The starting design was a 75-residue helical minibinder that lay across the helices, strands and loops of its target, a bacterial RNase H type-1 domain-containing protein. All structures and binding effects described here were computed, not measured, and could be mistaken.

Target sequence: MDKKADWRKVDKLEVGIYVKCHFRGNPRGAGEAAAVIEYIDGTGKSHTRKQQIRIEHDTKNALNLKICIAAMRILLKPCHITIYTACDYMGNACRLGWVEKWQQDGWKKANGKPPANVEDWKQFFMLTQIHTVTFAEYDSRHDEELEKDLRGQ

Starting binder sequence: MTAEERLRYYLGGPPPPNFKPLTPEESEAGEQEIKAALDKAMQSSDPEIRAMAEELAADYERRYQRAARGEPPDQ

Predicted starting complex, target first:
Amino acid sequence: MDKKADWRKVDKLEVGIYVKCHFRGNPRGAGEAAAVIEYIDGTGKSHTRKQQIRIEHDTKNALNLKICIAAMRILLKPCHITIYTACDYMGNACRLGWVEKWQQDGWKKANGKPPANVEDWKQFFMLTQIHTVTFAEYDSRHDEELEKDLRGQ
Amino acid sequence: MTAEERLRYYLGGPPPPNFKPLTPEESEAGEQEIKAALDKAMQSSDPEIRAMAEELAADYERRYQRAARGEPPDQ
């Protein structure tokens, strides 16, 4: 397959994705989410892109998953991605092996029913087969920009 | 090459002058990694996964073609 270039040997772009959400409702409702997609150069300078989404009637967990999907989709070559989020839903599901088991079991839980947010999880999982994705705790680096985006400035 | 040019390239823009370490062959290898992942998903027994993979592949192909025409990435 790899005749003259081996992608495994390429130094991939290191990307930070910073996510913030505003959500109203319980358990379903409306909300907005914004992401800053960032590359920091060797001098420490930041270069960014933005993504935003809205939902009308879905869960807070789905909103967080959807903005991560939207942000990761903008990248057209495999990257090393760190996702900074206050939401631990996605990171826990990945670290505890739930997503891998769902995929292996045909996206069904032991009771035969699909996991919550299964459609979003399928798309997210597909993107994690493209990129190397790690979750990190929320980082306030882009709070002002994210809040401005969430207010619709 | 500047960091902005490097990021833009990962968004589908043309390769910057003197871009290293991505030669044209390396850039194609990266695109082929994505294609392989999506081709595998297109073989899924799950119609939702197949549809998602087809949609993403079409989106990426459109964006690659814009780059080939010298157009800026979607944004």

The binder's first helix rested on target strand residues Y39, H47 and R49 and reached the loop around L76 and K77. Its second helix lay near the target's N-terminus, and its third met target P78, M126 and I130. The fourth ran from target E119 and K122 to the stretch between R73 and L76. Each trial made replacements in the binder and was compared with the baseline, the best design up to that point.

Trial 1 made Q75E in the binder's tail, where the glutamine had rested against target R49. The replacement was predicted to be tolerated, and the baseline stayed. The glutamate added a salt bridge to R49 and a backbone hydrogen bond to target Q51, but such contacts may be worth little at a mobile chain end.

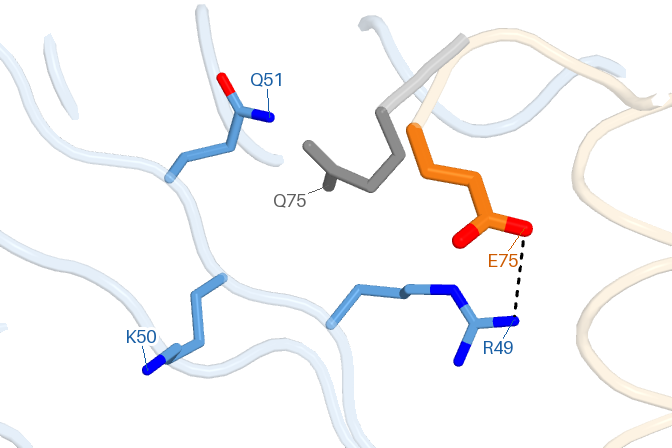
Q75E beside target R49, K50 and Q51, with the old side chain gray, the new one orange and target residues blue, as in all close-ups. These views use one predicted model apiece and draw its polar contacts as dashes; the discussion ignores those that don't recur across predictions.

Trial 2 combined R63F+Q75F. Besides the tail's contact with target R49, this changed binder R63 in the fourth helix, which had hydrogen-bonded to the backbone of target R73 and I74 and leaned on I74 and L76. Predicted affinity fell sharply, and the variant could not be placed reliably. Phenylalanine cannot supply those hydrogen bonds, though either replacement could have been responsible.

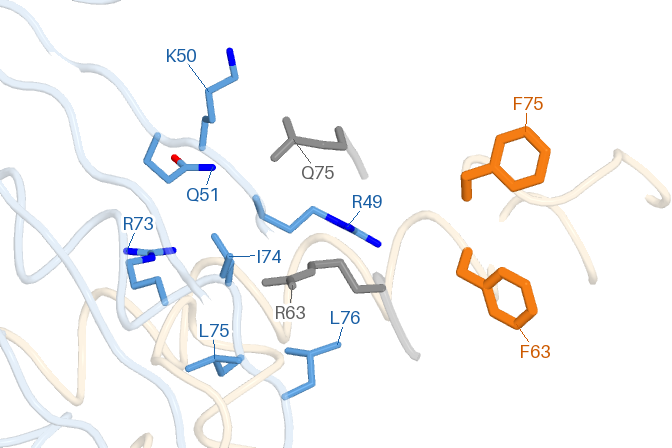
R63F+Q75F laid onto the earlier pose, near target R49 and R73 to L76.

In trial 3, E48K+D59W altered the fourth helix. Binder E48 had formed a salt bridge with target K122 while sitting near the like-charged E119, and binder D59 had paired with target R73. The result was a large predicted loss, with no dependable binding mode. Both acids were gone and a lysine could have repelled K122, but the effects were not separated.

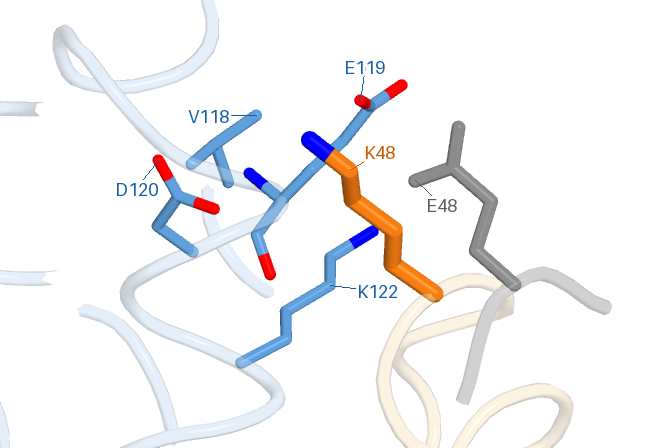
E48K laid onto the earlier pose, beside target E119 and K122.

Trial 4, E55D, shortened another fourth-helix acid paired with target R73. This was predicted to be harmless, though no improvement on the baseline. Aspartate kept the salt bridge, suggesting that the flexible arginine could accommodate either length.

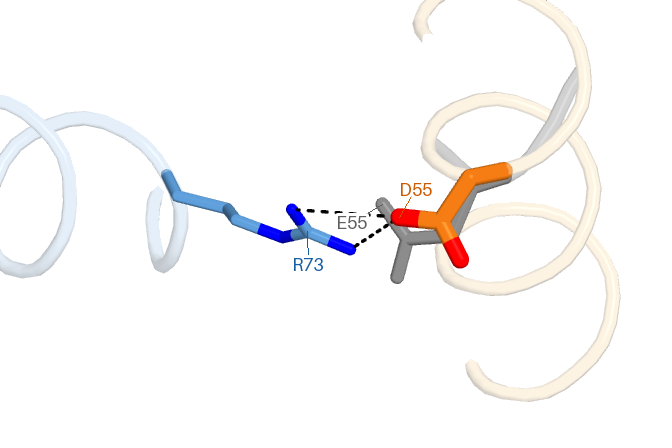
E55D next to target R73.

Trial 5 joined L7F+Y60L. Binder L7, in the first helix, had lain against target H47 and R49; binder Y60, in the fourth, had touched target L76 and hydrogen-bonded to the backbone of R73. The pair was predicted to be severely damaging, and its placement was uncertain. Crowding by the new ring or loss of the tyrosine hydroxyl might explain this.

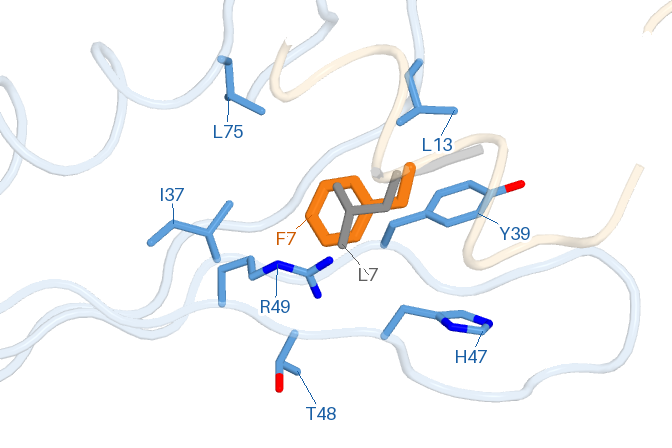
L7F among target residues including Y39, H47 and R49.

Trial 6 made R63E+Y64M, changing the arginine that bonded to the backbone of target R73 and I74 and the neighboring tyrosine, which touched target L76 and bonded to its backbone. Predicted affinity decreased greatly, and no credible pose emerged. Neither new side chain can donate a hydrogen bond to a backbone carbonyl, a plausible cause that could apply at either position.

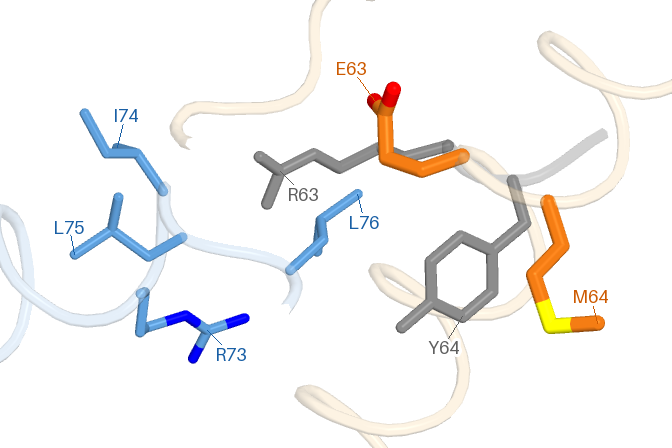
R63E+Y64M laid onto the earlier pose, along target R73 to L76.

Trial 7, A29L, enlarged a binder loop residue that had touched target A5 and W7. It was predicted to be harmful and was dropped. Leucine met the same target residues, so the contacts did not explain the loss.

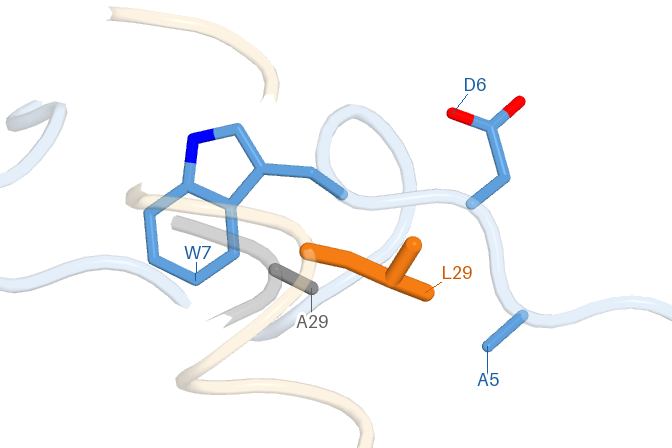
A29L near target A5, D6 and W7.

In trial 8, R8H+G12A changed the binder's first helix and the loop after it. Binder R8 had only grazed target R49, and G12 had hardly reached target L76. Predicted affinity rose, and this variant became the baseline. The histidine made only faint contact with L76, while the alanine settled against it and hydrogen-bonded through its backbone to R49. Binder L11 gained its own backbone bond to R49 and contact with target I37 and Y39, although binder E4 lost its salt bridge to R49. The segment may have seated more snugly, perhaps also helped by removing a positive charge near R49, but neither replacement was tested alone.

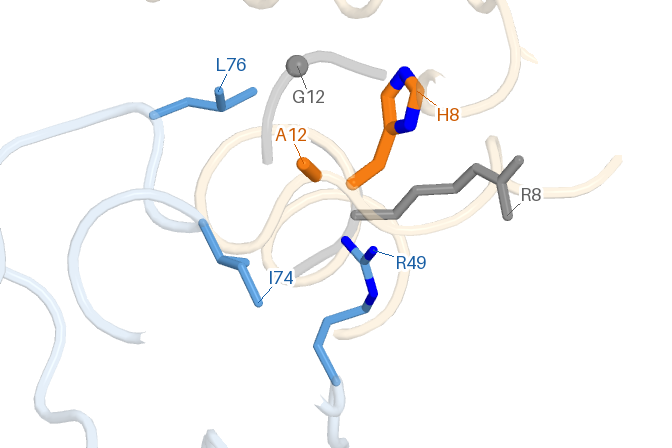
R8H+G12A near target R49, I74 and L76, with the old binder laid onto the new pose.

Trial 9 made E33Q in the third helix. In the new baseline, this glutamate had formed a salt bridge with target K77 and touched P78. The outcome was a predicted loss. Glutamine kept the P78 contact but not the salt bridge, and the binder shifted, with its Y10 losing a backbone bond to target L76. The charge may have helped hold the pose.

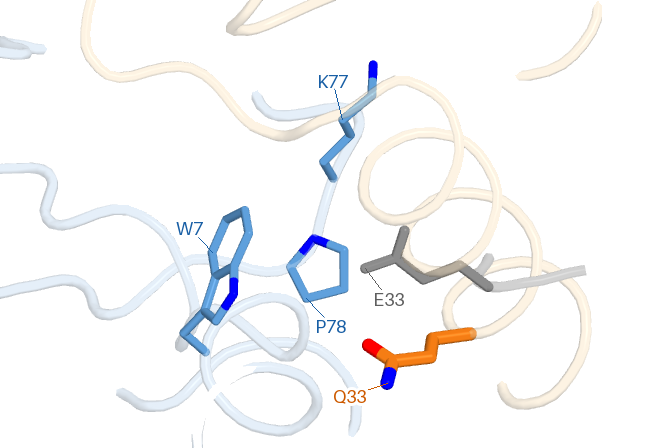
E33Q with target W7, K77 and P78.

Trial 10 made R63M alone, replacing the arginine that lay on target I74 and L76 and bonded to the backbone of R73 and I74. Predicted affinity fell steeply. Methionine retained only the contact with L76. A long nonpolar chain was apparently not enough, which pointed to arginine's hydrogen bonds and was consistent with the earlier paired replacements here.

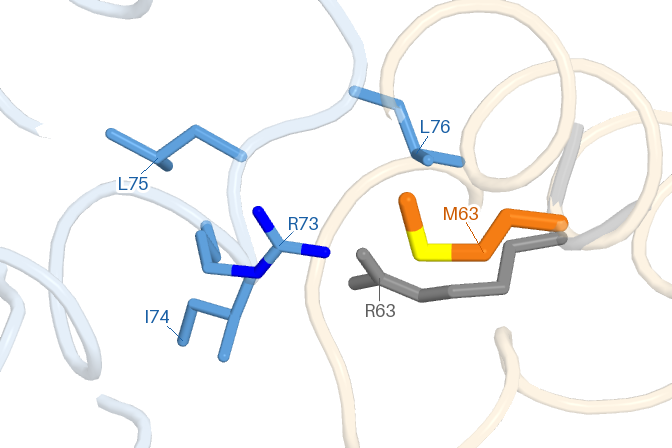
R63M beside target R73, I74, L75 and L76.

Trial 11 paired Y9R+M52R. Binder Y9, in the first helix, had brushed target L76 and K77, while M52, in the fourth, had nestled against target E119, K122 and M126. Together they were predicted to be very harmful, leaving the binder's position unresolved. Each put a positive charge near a target lysine and removed nonpolar surface, so either could have contributed.

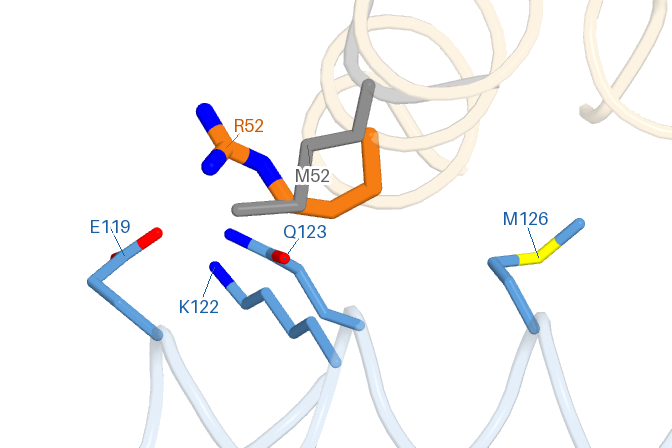
M52R among target E119, K122, Q123 and M126.

Trial 12, R63Y, again replaced the binder arginine bonded to the backbone of target R73 and I74. A large predicted loss followed, without a trustworthy pose. Tyrosine can donate a hydrogen bond, but its rigid ring and lone hydroxyl probably could not reproduce the reach and bonding of a guanidinium group.

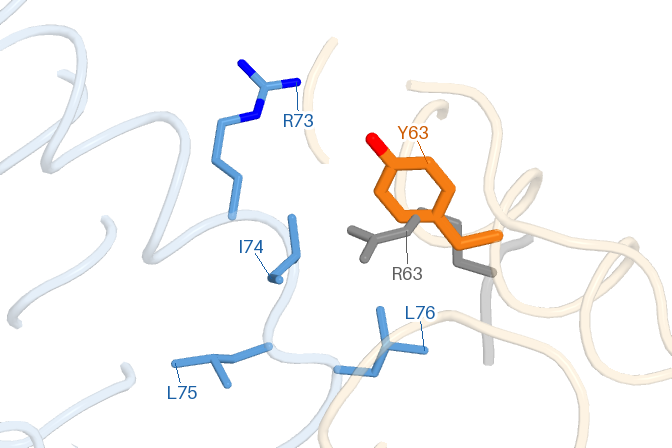
R63Y beside target R73 to L76.

Trial 13 combined Y10D+A41G. Binder Y10, in the first helix, had touched target L13 and K77 and shared a backbone hydrogen bond with L76; A41, in the third, had rested on target M126. Predicted affinity was about unchanged, and the baseline was retained. The aspartate found no lasting partner and the glycine scarcely reached M126. The binder shifted, however, bringing its E26 against target V10 and its A29 against A5 and W7, which may have compensated.

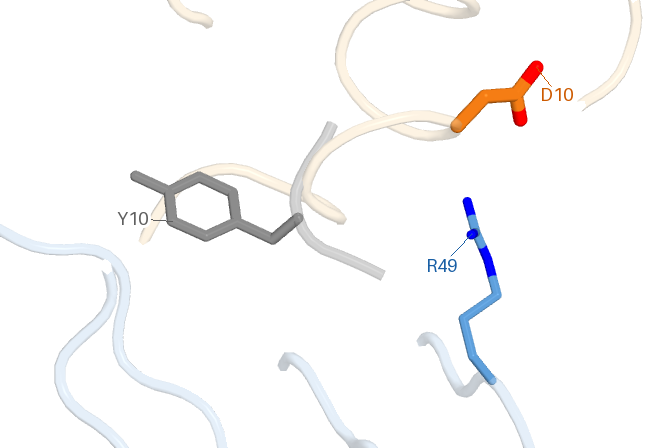
Y10D with target R49, the old binder laid onto the new pose.

Trial 14 made E48Q, neutralizing the binder glutamate that paired with target K122 but sat close to target E119. The replacement was predicted to be advantageous and joined R8H+G12A in the baseline. Glutamine hydrogen-bonded to both E119 and K122, so relief of repulsion probably outweighed the lost salt bridge. A neutral amide can suit both neighbors, whereas either glutamate or the lysine tried earlier would face a like charge.

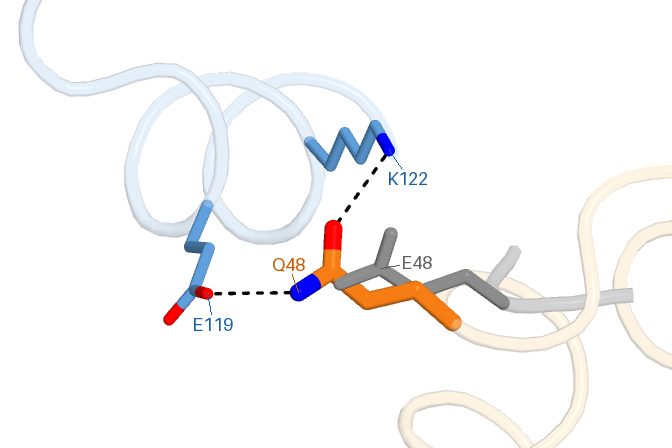
E48Q with target E119 and K122.

Trial 15, E25M, changed a second-helix residue that had touched target W7. It was predicted to be tolerated and was not carried forward. Methionine made no persistent target contact, while binder E33 gained a salt bridge to target K12 and binder L38 met M126. The W7 contact may have been minor, or offset by these gains.

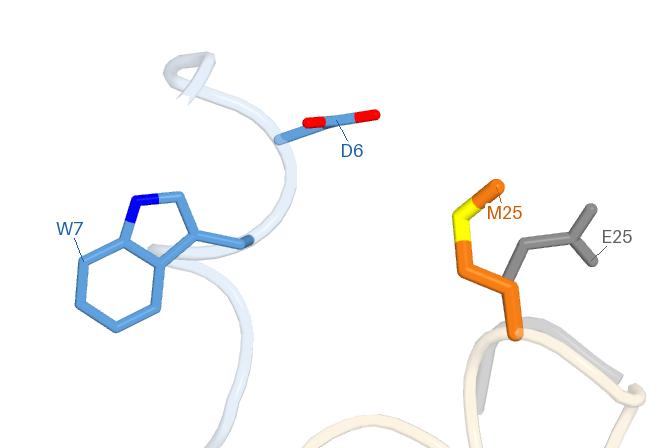
E25M near target D6 and W7.

In trial 16, A3L enlarged an alanine at the start of the first helix that had fitted against target D41 and H47. Predicted affinity decreased substantially. The leucine held no stable contact, binder R6 left target Y39, and binder L11 left target I37. There was probably too little room for the larger side chain, so the helix sat less well.

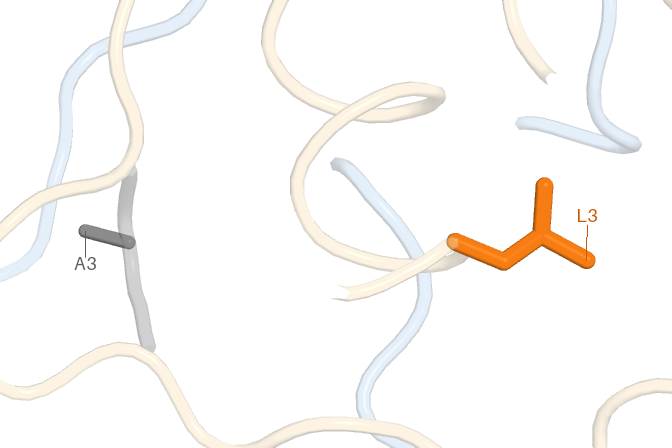
A3L with the old binder laid onto the new pose and no target residue close enough to draw.

Trial 17 made L11T+E55N. Binder L11 had lain among target I37, Y39, R49 and L75, with a backbone bond to R49, and binder E55 had paired with target R73. The combination was predicted to be highly damaging. Threonine hydrogen-bonded to R49 and touched target I74 but no longer reached I37, Y39 or L75, and binder A12 lost its hold on R49 and L76. Asparagine kept a hydrogen bond to R73 in place of the salt bridge. Poorer hydrophobic filling, weaker charge pairing or both could account for the loss.

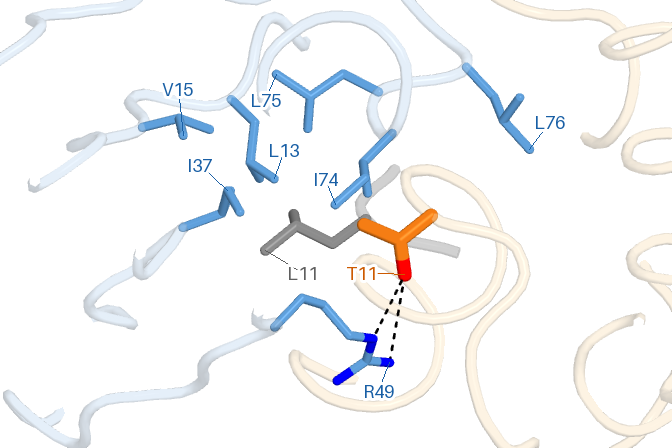
L11T among target residues including I37, R49, I74 and L75.

The best design overall carried R8H+G12A+E48Q. Its predicted affinity was far higher than the starting design's, and its interface was modelled with confidence.

Final binder sequence: MTAEERLHYYLAGPPPPNFKPLTPEESEAGEQEIKAALDKAMQSSDPQIRAMAEELAADYERRYQRAARGEPPDQ

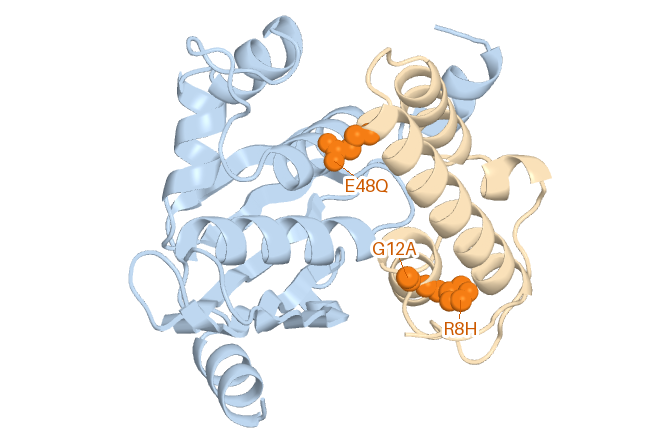
The final complex, with the target pale blue, the binder pale orange and the side chains that differ from the start as orange spheres.

For this target, the predictions favored hydrogen bonds to the exposed backbone from R73 to L76, above all from arginine at binder position 63, where methionine or tyrosine alone caused large predicted losses. They also favored a neutral amide at binder 48, facing target E119 and K122, and an acid at binder 33 near target K77. In the first helix and adjoining loop, the preferred arrangement had a small alanine at 3, histidine at 8 together with alanine at 12, and leucine at 11 against target I37, Y39 and L75.

The evidence for keeping binder L7, L11, M52, Y60, Y64 and the acids facing target R73 came only from paired replacements, although either glutamate or aspartate served at 55. The predictions argued against extra bulk at binder 3 and 29, neutralizing 33 and replacing R63, and they offered no reward for an added salt bridge at the tail.